# Recognition of a Bacillaceae DUF1878 protein by a minibinder

The target was a DUF1878 domain-containing protein from Bacillaceae.

Target sequence: METIEERVERLEFYNELTVKSIDLSAYPFYALIMENKLTEEEMQETEELCTRLAKKYEVMQEEGFVHYTALLIEFAGMLTPKLKPRQAIMALRDQDLFLPLMKKLYELSLTYE

Starting minibinder sequence: SEEFRYLEGEFEKHEFAGRTLLKYYERNPAALGDEEMAELAAGLREIVRQAPAIIRELREGDEDDEEFAEAARELLAEMKRLIAELLAKILAR

Predicted structure:
């Protein structure tokens, strides 16, 4: 019977083979998750944050707001400390996740370089 | 006056941004713990505390009070600086 340690070693080997077989440049957000060792829960929390902010952005646009800096503040403040905010914004944008929000957040972040 | 309306709008906008920033800085367990950020947050908190009274005076006060107008411009500039510096540190982590 395979030990837990042997199972982990086997799965790590399979993961190495899988990563070698695919082009992760098309999936920059998933690459960030793996590089920074996010758990599934941390990934879900990130997606929930983005979902909530995307809804806020839509409502703010409908109400005629023109000042969106608060969205960037909330994103950067609530984002897991495992991820750098600008890297996360670019990775999400480049993987077409939450695209309207990520485009706006990227634009805003350039103001604070 | 046109300037008072402008300053009122800018103060409201930046008070909201500053209050939001302080809310997340203070309650976020992943807060950066940076002593410099704590100083920026303390300064911002003080201006945000004053902002409701300043906004009220811009809305209802003597539009010809140039001493108040100058003080309001200086506080607005400082609030904007503190928000930008604190946010830049959060983004650069």
């Amino acid at each position: 019977m395979e030990t837990i340690e042997e199972r982990v070693e086997r799965l790590e080997f399979y993961n190495e083979l899988t990563v070698k077989s695919i082009d992760l440049s098309a999936y920059p957000f998933y690459a960030l998750i793996m590089e920074n060792k996010l758990t599934e829960e941390e990934m879900q929390e990130t997606e929930e944050l983005c979902t909530r902010l995307a809804k806020k952005y839509e409502v703010m646009q409908e109400e005629g707001f023109v000042h969106y800096t608060a969205l960037l503040i909330e994103f950067a403040g609530m984002l897991t400390p495992k991820l750098k905010p600008r890297q996360a914004i670019m990775a999400l944008r480049d993987q077409d996740l939450f695209l309207p929000l990520m485009k706006k957040l990227y634009e805003l972040s350039l103001t604070y370089e | 006056s046109e300037e008072f309306r402008y300053l009122e709008g800018e103060f409201e906008k930046h008070e909201f941004a500053g209050r939001t920033l302080l809310k997340y800085y203070e309650r976020n367990p992943a807060a950066l713990g940076d002593e410099e950020m704590a100083e920026l947050a303390a300064g911002l908190r003080e201006i945000v505390r004053q902002a409701p009274a300043i906004i009220r005076e811009l809305r209802e006060g003597d539009e010809d009070d140039e001493e108040f107008a100058e003080a309001a411009r200086e506080l607005l500039a400082e609030m904007k600086r503190l928000i930008a510096e604190l946010l830049a540190k959060i983004l650069a982590r």

The structures and the effects on binding are all computational predictions, and none has been measured experimentally.

## Packing by the first and third helices

The first mutant combined the binder substitutions K13A and L87Q, and ranked lower than the starting design, which remained the baseline, the best design so far. Binder K13 had rested on target H67, and binder L87 on target L72, I73 and Y112. The mutant could not be placed reliably on the target. A polar amide may have suited that nonpolar patch poorly, although shortening the lysine could also have mattered.

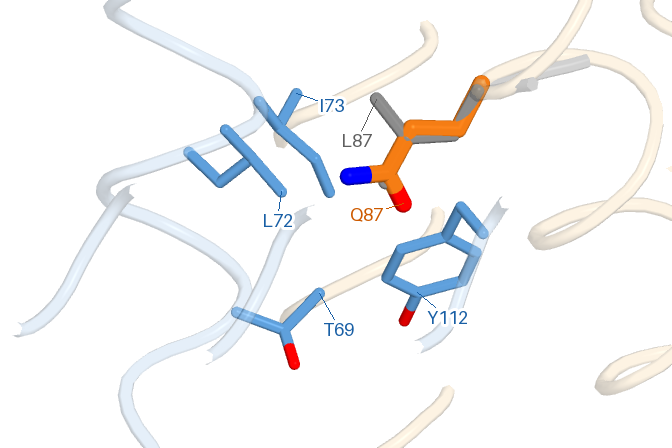
L87Q beside target T69, L72, I73 and Y112, with the old side chain in gray, the new one in orange and target residues in blue. In every panel, a dashed line is a polar contact in that particular model; the description keeps to bonds found in a majority of the models.

L21S with R27A gave a poorer predicted binder. In the first helix, L21 had touched target I73 and R27 had lain against target M78. Both replacements were shorter and plausibly gave up packing surface, but the modelled complex was too uncertain to show this.

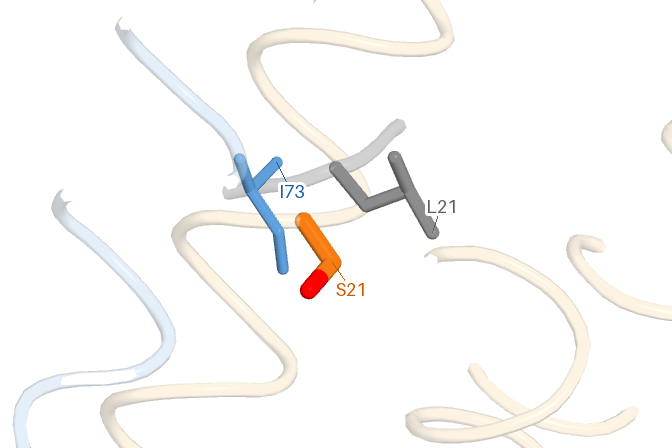
L21S beside target I73.

Y24H and L87F together were predicted to be deleterious. Binder Y24 had covered target E74, G77 and M78. Histidine offered a smaller ring there, while phenylalanine brought a larger, rigid group to the patch around target L72. No dependable binding geometry emerged, and either change of shape might have been responsible.

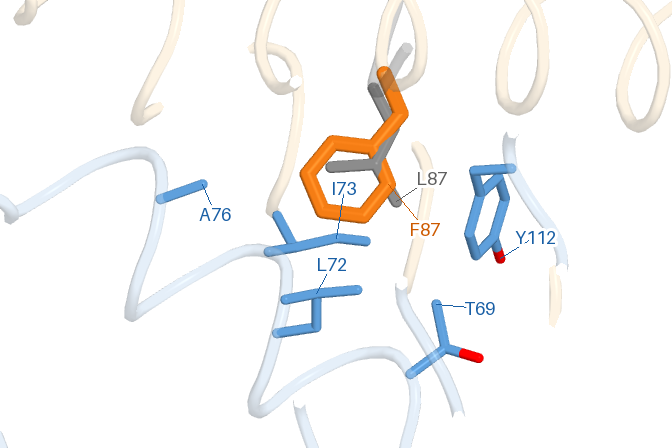
L87F among target L72, I73, A76 and Y112.

The single mutant A88F was predicted to bind more weakly. Alanine had sat against target Y112, and with phenylalanine the binder's placement became uncertain. Aromatic rings can stack, but this close approach may have left room only for a small side chain.

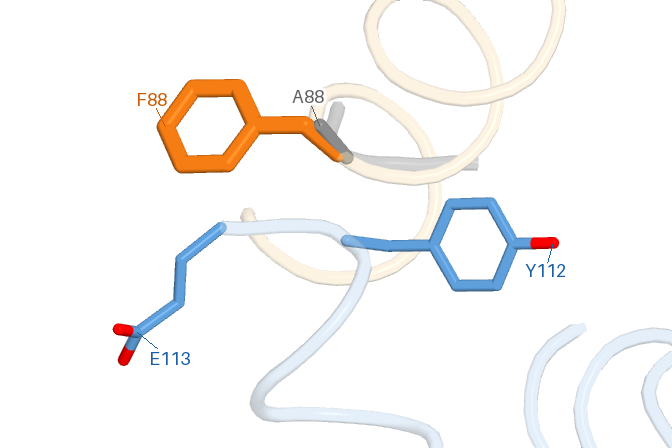
A88F beside target Y112 and E113.

Pairing A84W with I90F lowered the ranking. Binder A84 had also leaned on target Y112, whereas I90 had only grazed target A76 and P85. The added rings may have crowded the third helix away from the target, though no trustworthy complex was available to confirm it.

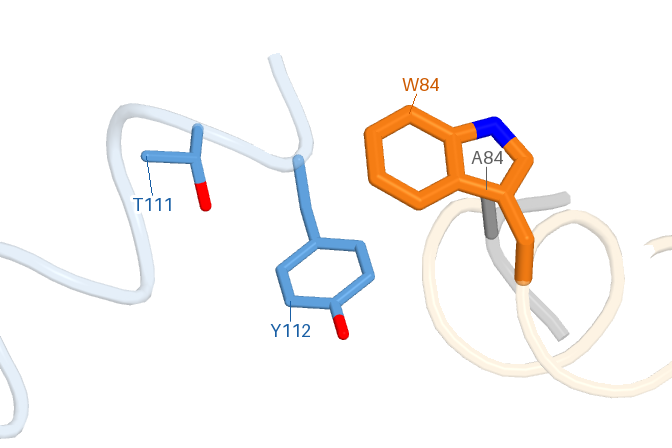
A84W beside target T111 and Y112.

With K13R and T20I, the modelled interface deteriorated. The original residues had contacted target H67 and I73, respectively. Arginine kept the charge and isoleucine offered a nonpolar partner for I73, yet the mutant found no convincing orientation. The earlier contacts did not explain why.

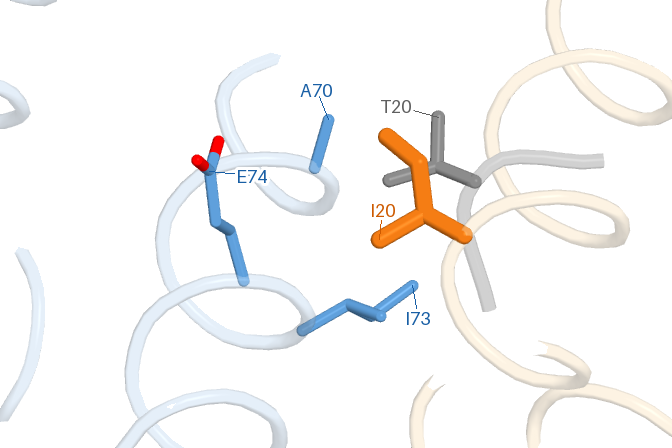
T20I near target A70, I73 and E74.

## Around target P81 and P85

A17G with N28T ranked higher than the starting design and became the baseline. Binder position 17 only brushed target I73 before and after, and T28 lightly touched target P81, where asparagine had lacked a steady partner.

The larger change was a shift of the whole binder. Its T20 moved from target I73 to G77 and M78, and its R27 reached target P81, while A84 eased off target Y112 and L87 off target I73. This repositioning probably mattered more than either new side chain's own contacts, and neither substitution could be credited alone.

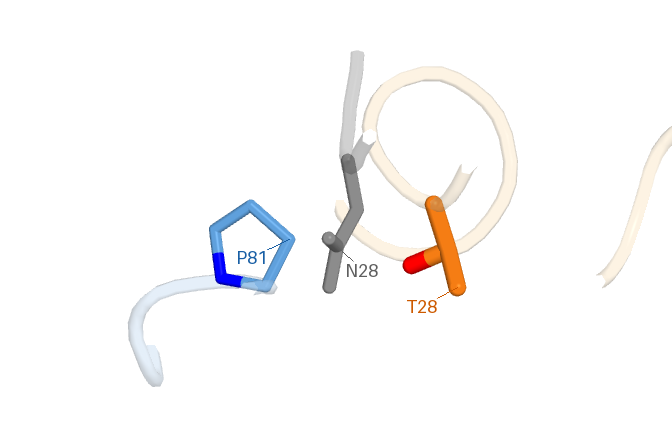
N28T beside target P81.

The mutant carrying A84V and L91M was a poorer predicted binder than this baseline. Valine restored packing on target Y112. Binder L91 had fitted against target L72, S109 and Y112, with a backbone hydrogen bond to R86. Methionine touched target L72, P85, R86 and S109 but lacked that bond and the Y112 contact, losses that may have outweighed the additions.

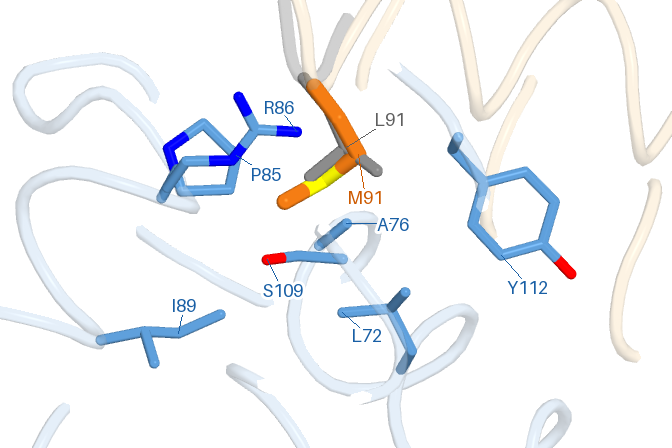
L91M among target L72, P85, R86, S109 and Y112.

Y24Q, made alone, was predicted to bind more tightly and was carried forward. In the shifted complex, tyrosine had lain over target A76, G77 and P85. Glutamine kept the G77 contact and hydrogen-bonded to the backbone of target A76 and L79, while binder R93 gained a bond to the backbone of target P81. Where a helix gives way to a loop, as the target's did here, backbone groups often lack partners. An amide that both donates and accepts hydrogen bonds probably served them better than a ring.

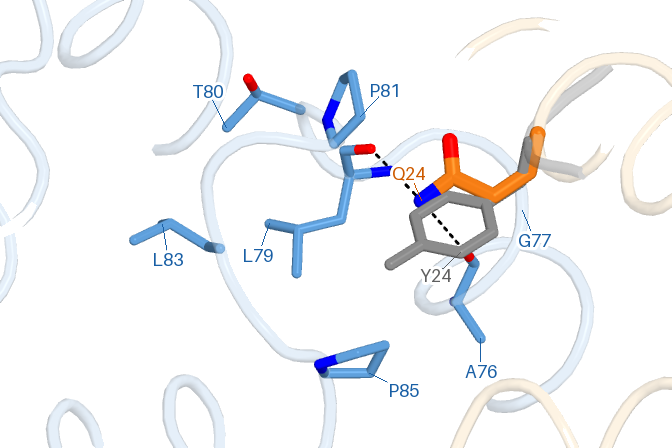
Y24Q beside target A76, G77, L79 and P85.

## The periphery and the third helix

H14M was predicted to be deleterious. Neither histidine nor methionine made a lasting contact with the target from this first-helix position, so the interface offered no explanation.

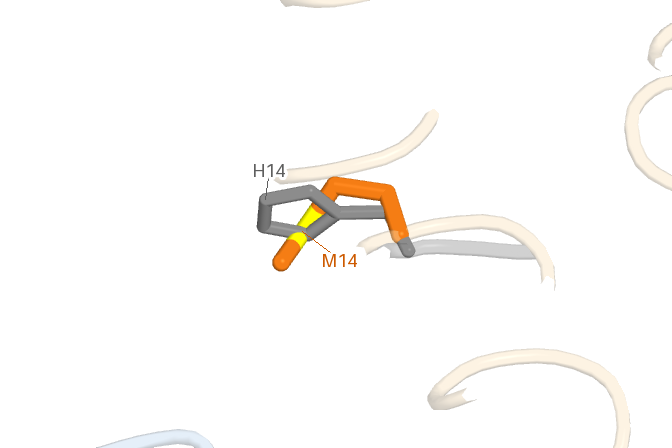
H14M, with no target residue near enough to be drawn.

K13L combined with L91K ranked far lower. Binder K13 no longer had a steady target partner, whereas L91 had been nestled among target L72, P85, S109 and Y112. The mutant's arrangement on the target was unresolved. The cost of putting a charge in that largely nonpolar site seemed the likelier cause, although the substitutions were not tested separately.

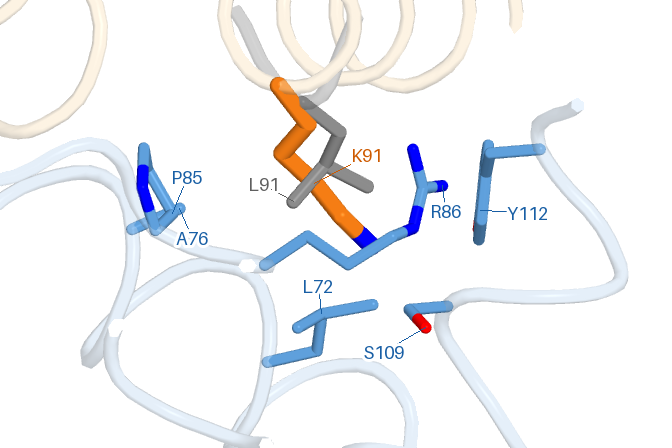
L91K among target L72, P85, R86, S109 and Y112.

A84G and I90L produced a much poorer predicted binder. Position 84 still skimmed target Y112, and position 90 still grazed target P85 but no longer A76. Binder R93 lost its bond to target P81. These modest changes hardly accounted for so large a decline; glycine may also have destabilized the third helix.

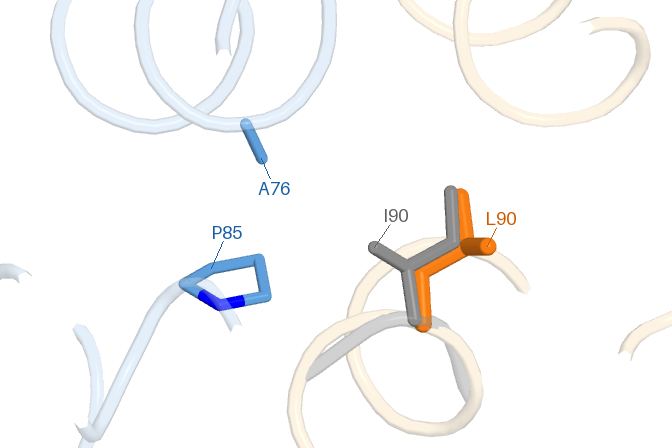
I90L beside target A76 and P85.

## The target backbone at A76 and L79

When T20R was joined with Q24S, the modelled interface deteriorated sharply. Arginine formed a salt bridge with target E74 but gave up threonine's packing on target G77 and M78. Serine still touched target G77 and bonded to the A76 backbone, but seemed too short to reach L79. Binder I83 also lost contact with target I73. The new charge pair apparently could not make up for these losses.

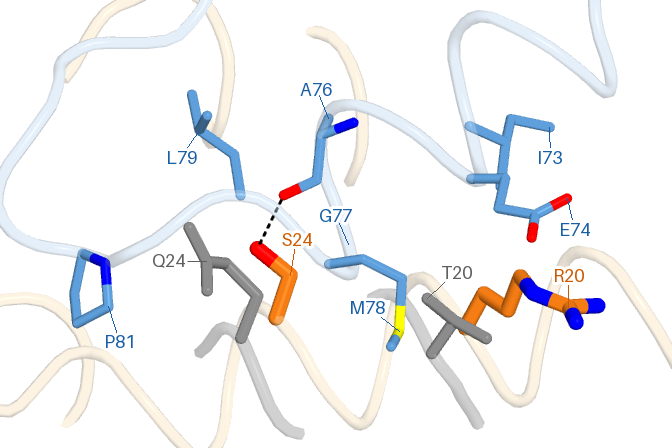
T20R and Q24S near target E74, A76, G77, M78 and L79.

The Q24I and A88M mutant was predicted to bind far more weakly. Isoleucine had no side-chain group able to reproduce glutamine's bonds to the target backbone, and methionine added bulk where alanine had met target Y112. Both could have contributed, but the binder's position was too poorly defined to tell.

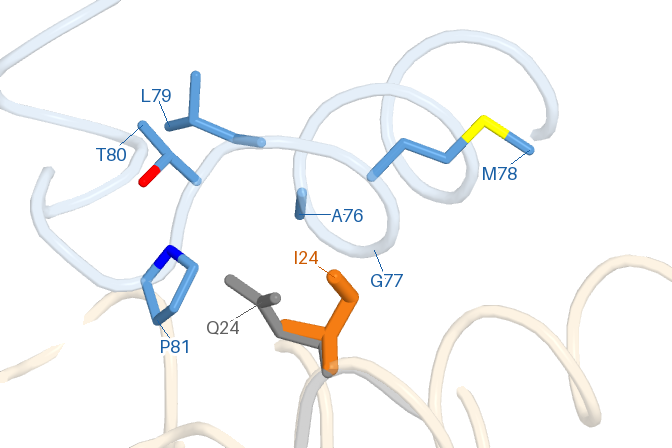
Q24I beside target A76, G77, M78 and L79.

## Contacts near the binder's C terminus

A88I with L91F ranked lower. Isoleucine retained the contact with target Y112. Phenylalanine kept the backbone bond to target R86 and spread over L72, A76, P85, R86 and S109, but left Y112. Elsewhere, binder L21 gained target A76, while L87 lost target L72 and R93 its bond to target P81. The larger side chains appeared to disturb their neighbours' fit.

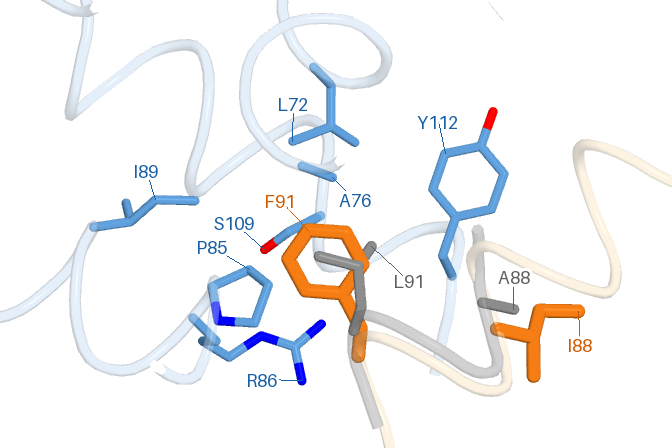
A88I and L91F among target L72, A76, P85, R86, S109 and Y112.

P29Y with R93Q was predicted to be beneficial, and both were kept. Proline had made no steady target contact, and tyrosine only just reached target P85. Q93 preserved the backbone hydrogen bond to target K84 but lost arginine's bond to P81. The contacts therefore did not explain the gain. Removing a proline may have helped the first helix, but neither substitution was isolated.

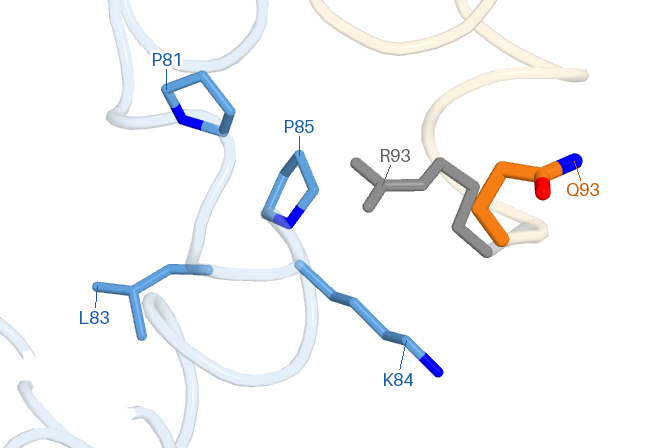
R93Q near target P81, L83, K84 and P85.

## What the target wanted from a binder

The best design carried A17G, Y24Q, N28T, P29Y and R93Q. It ranked far higher than the starting design, and its interface was modelled with confidence.

Final minibinder sequence: SEEFRYLEGEFEKHEFGGRTLLKQYERTYAALGDEEMAELAAGLREIVRQAPAIIRELREGDEDDEEFAEAARELLAEMKRLIAELLAKILAQ

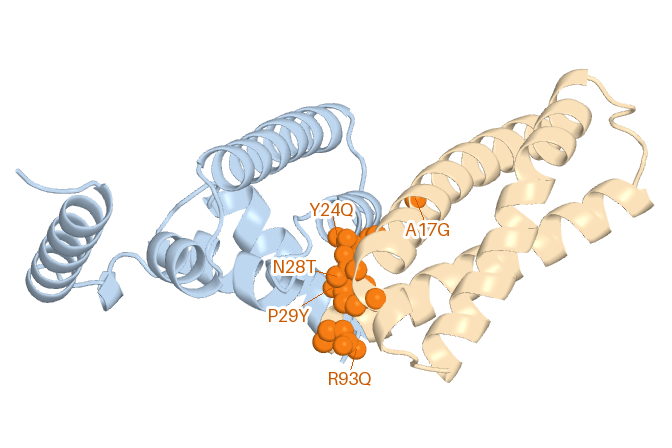
The whole final complex, with the target in pale blue, the binder in pale orange and side chains that differ from the start as orange spheres.

On the binder's first helix, the predictions favored glutamine at position 24, a polar side chain long enough to bond to the backbone of both target A76 and L79. It was the only gain traced to a single substitution. Around it, binder F16 and the compact T20 covered target E74, G77 and M78, and the aliphatic L21 met target I73. Binder R27 and T28 rested on target P81, with R27 also bonding to the target's L79 backbone.

On the third helix, the predictions favored aliphatic residues: I83 against target I73, leucines at 87 and 91 against target L72 and Y112, and a small alanine at 88 beside Y112. Backbone hydrogen bonds from binder L91 and Q93 to target R86 and K84 completed the interface.

The predictions disfavored added bulk at binder position 88. Mutants with polar, charged or differently shaped replacements for L87 or L91, larger residues at 20, or serine or isoleucine at 24 also ranked lower, as did those altering A84 or I90, although all of these involved paired substitutions.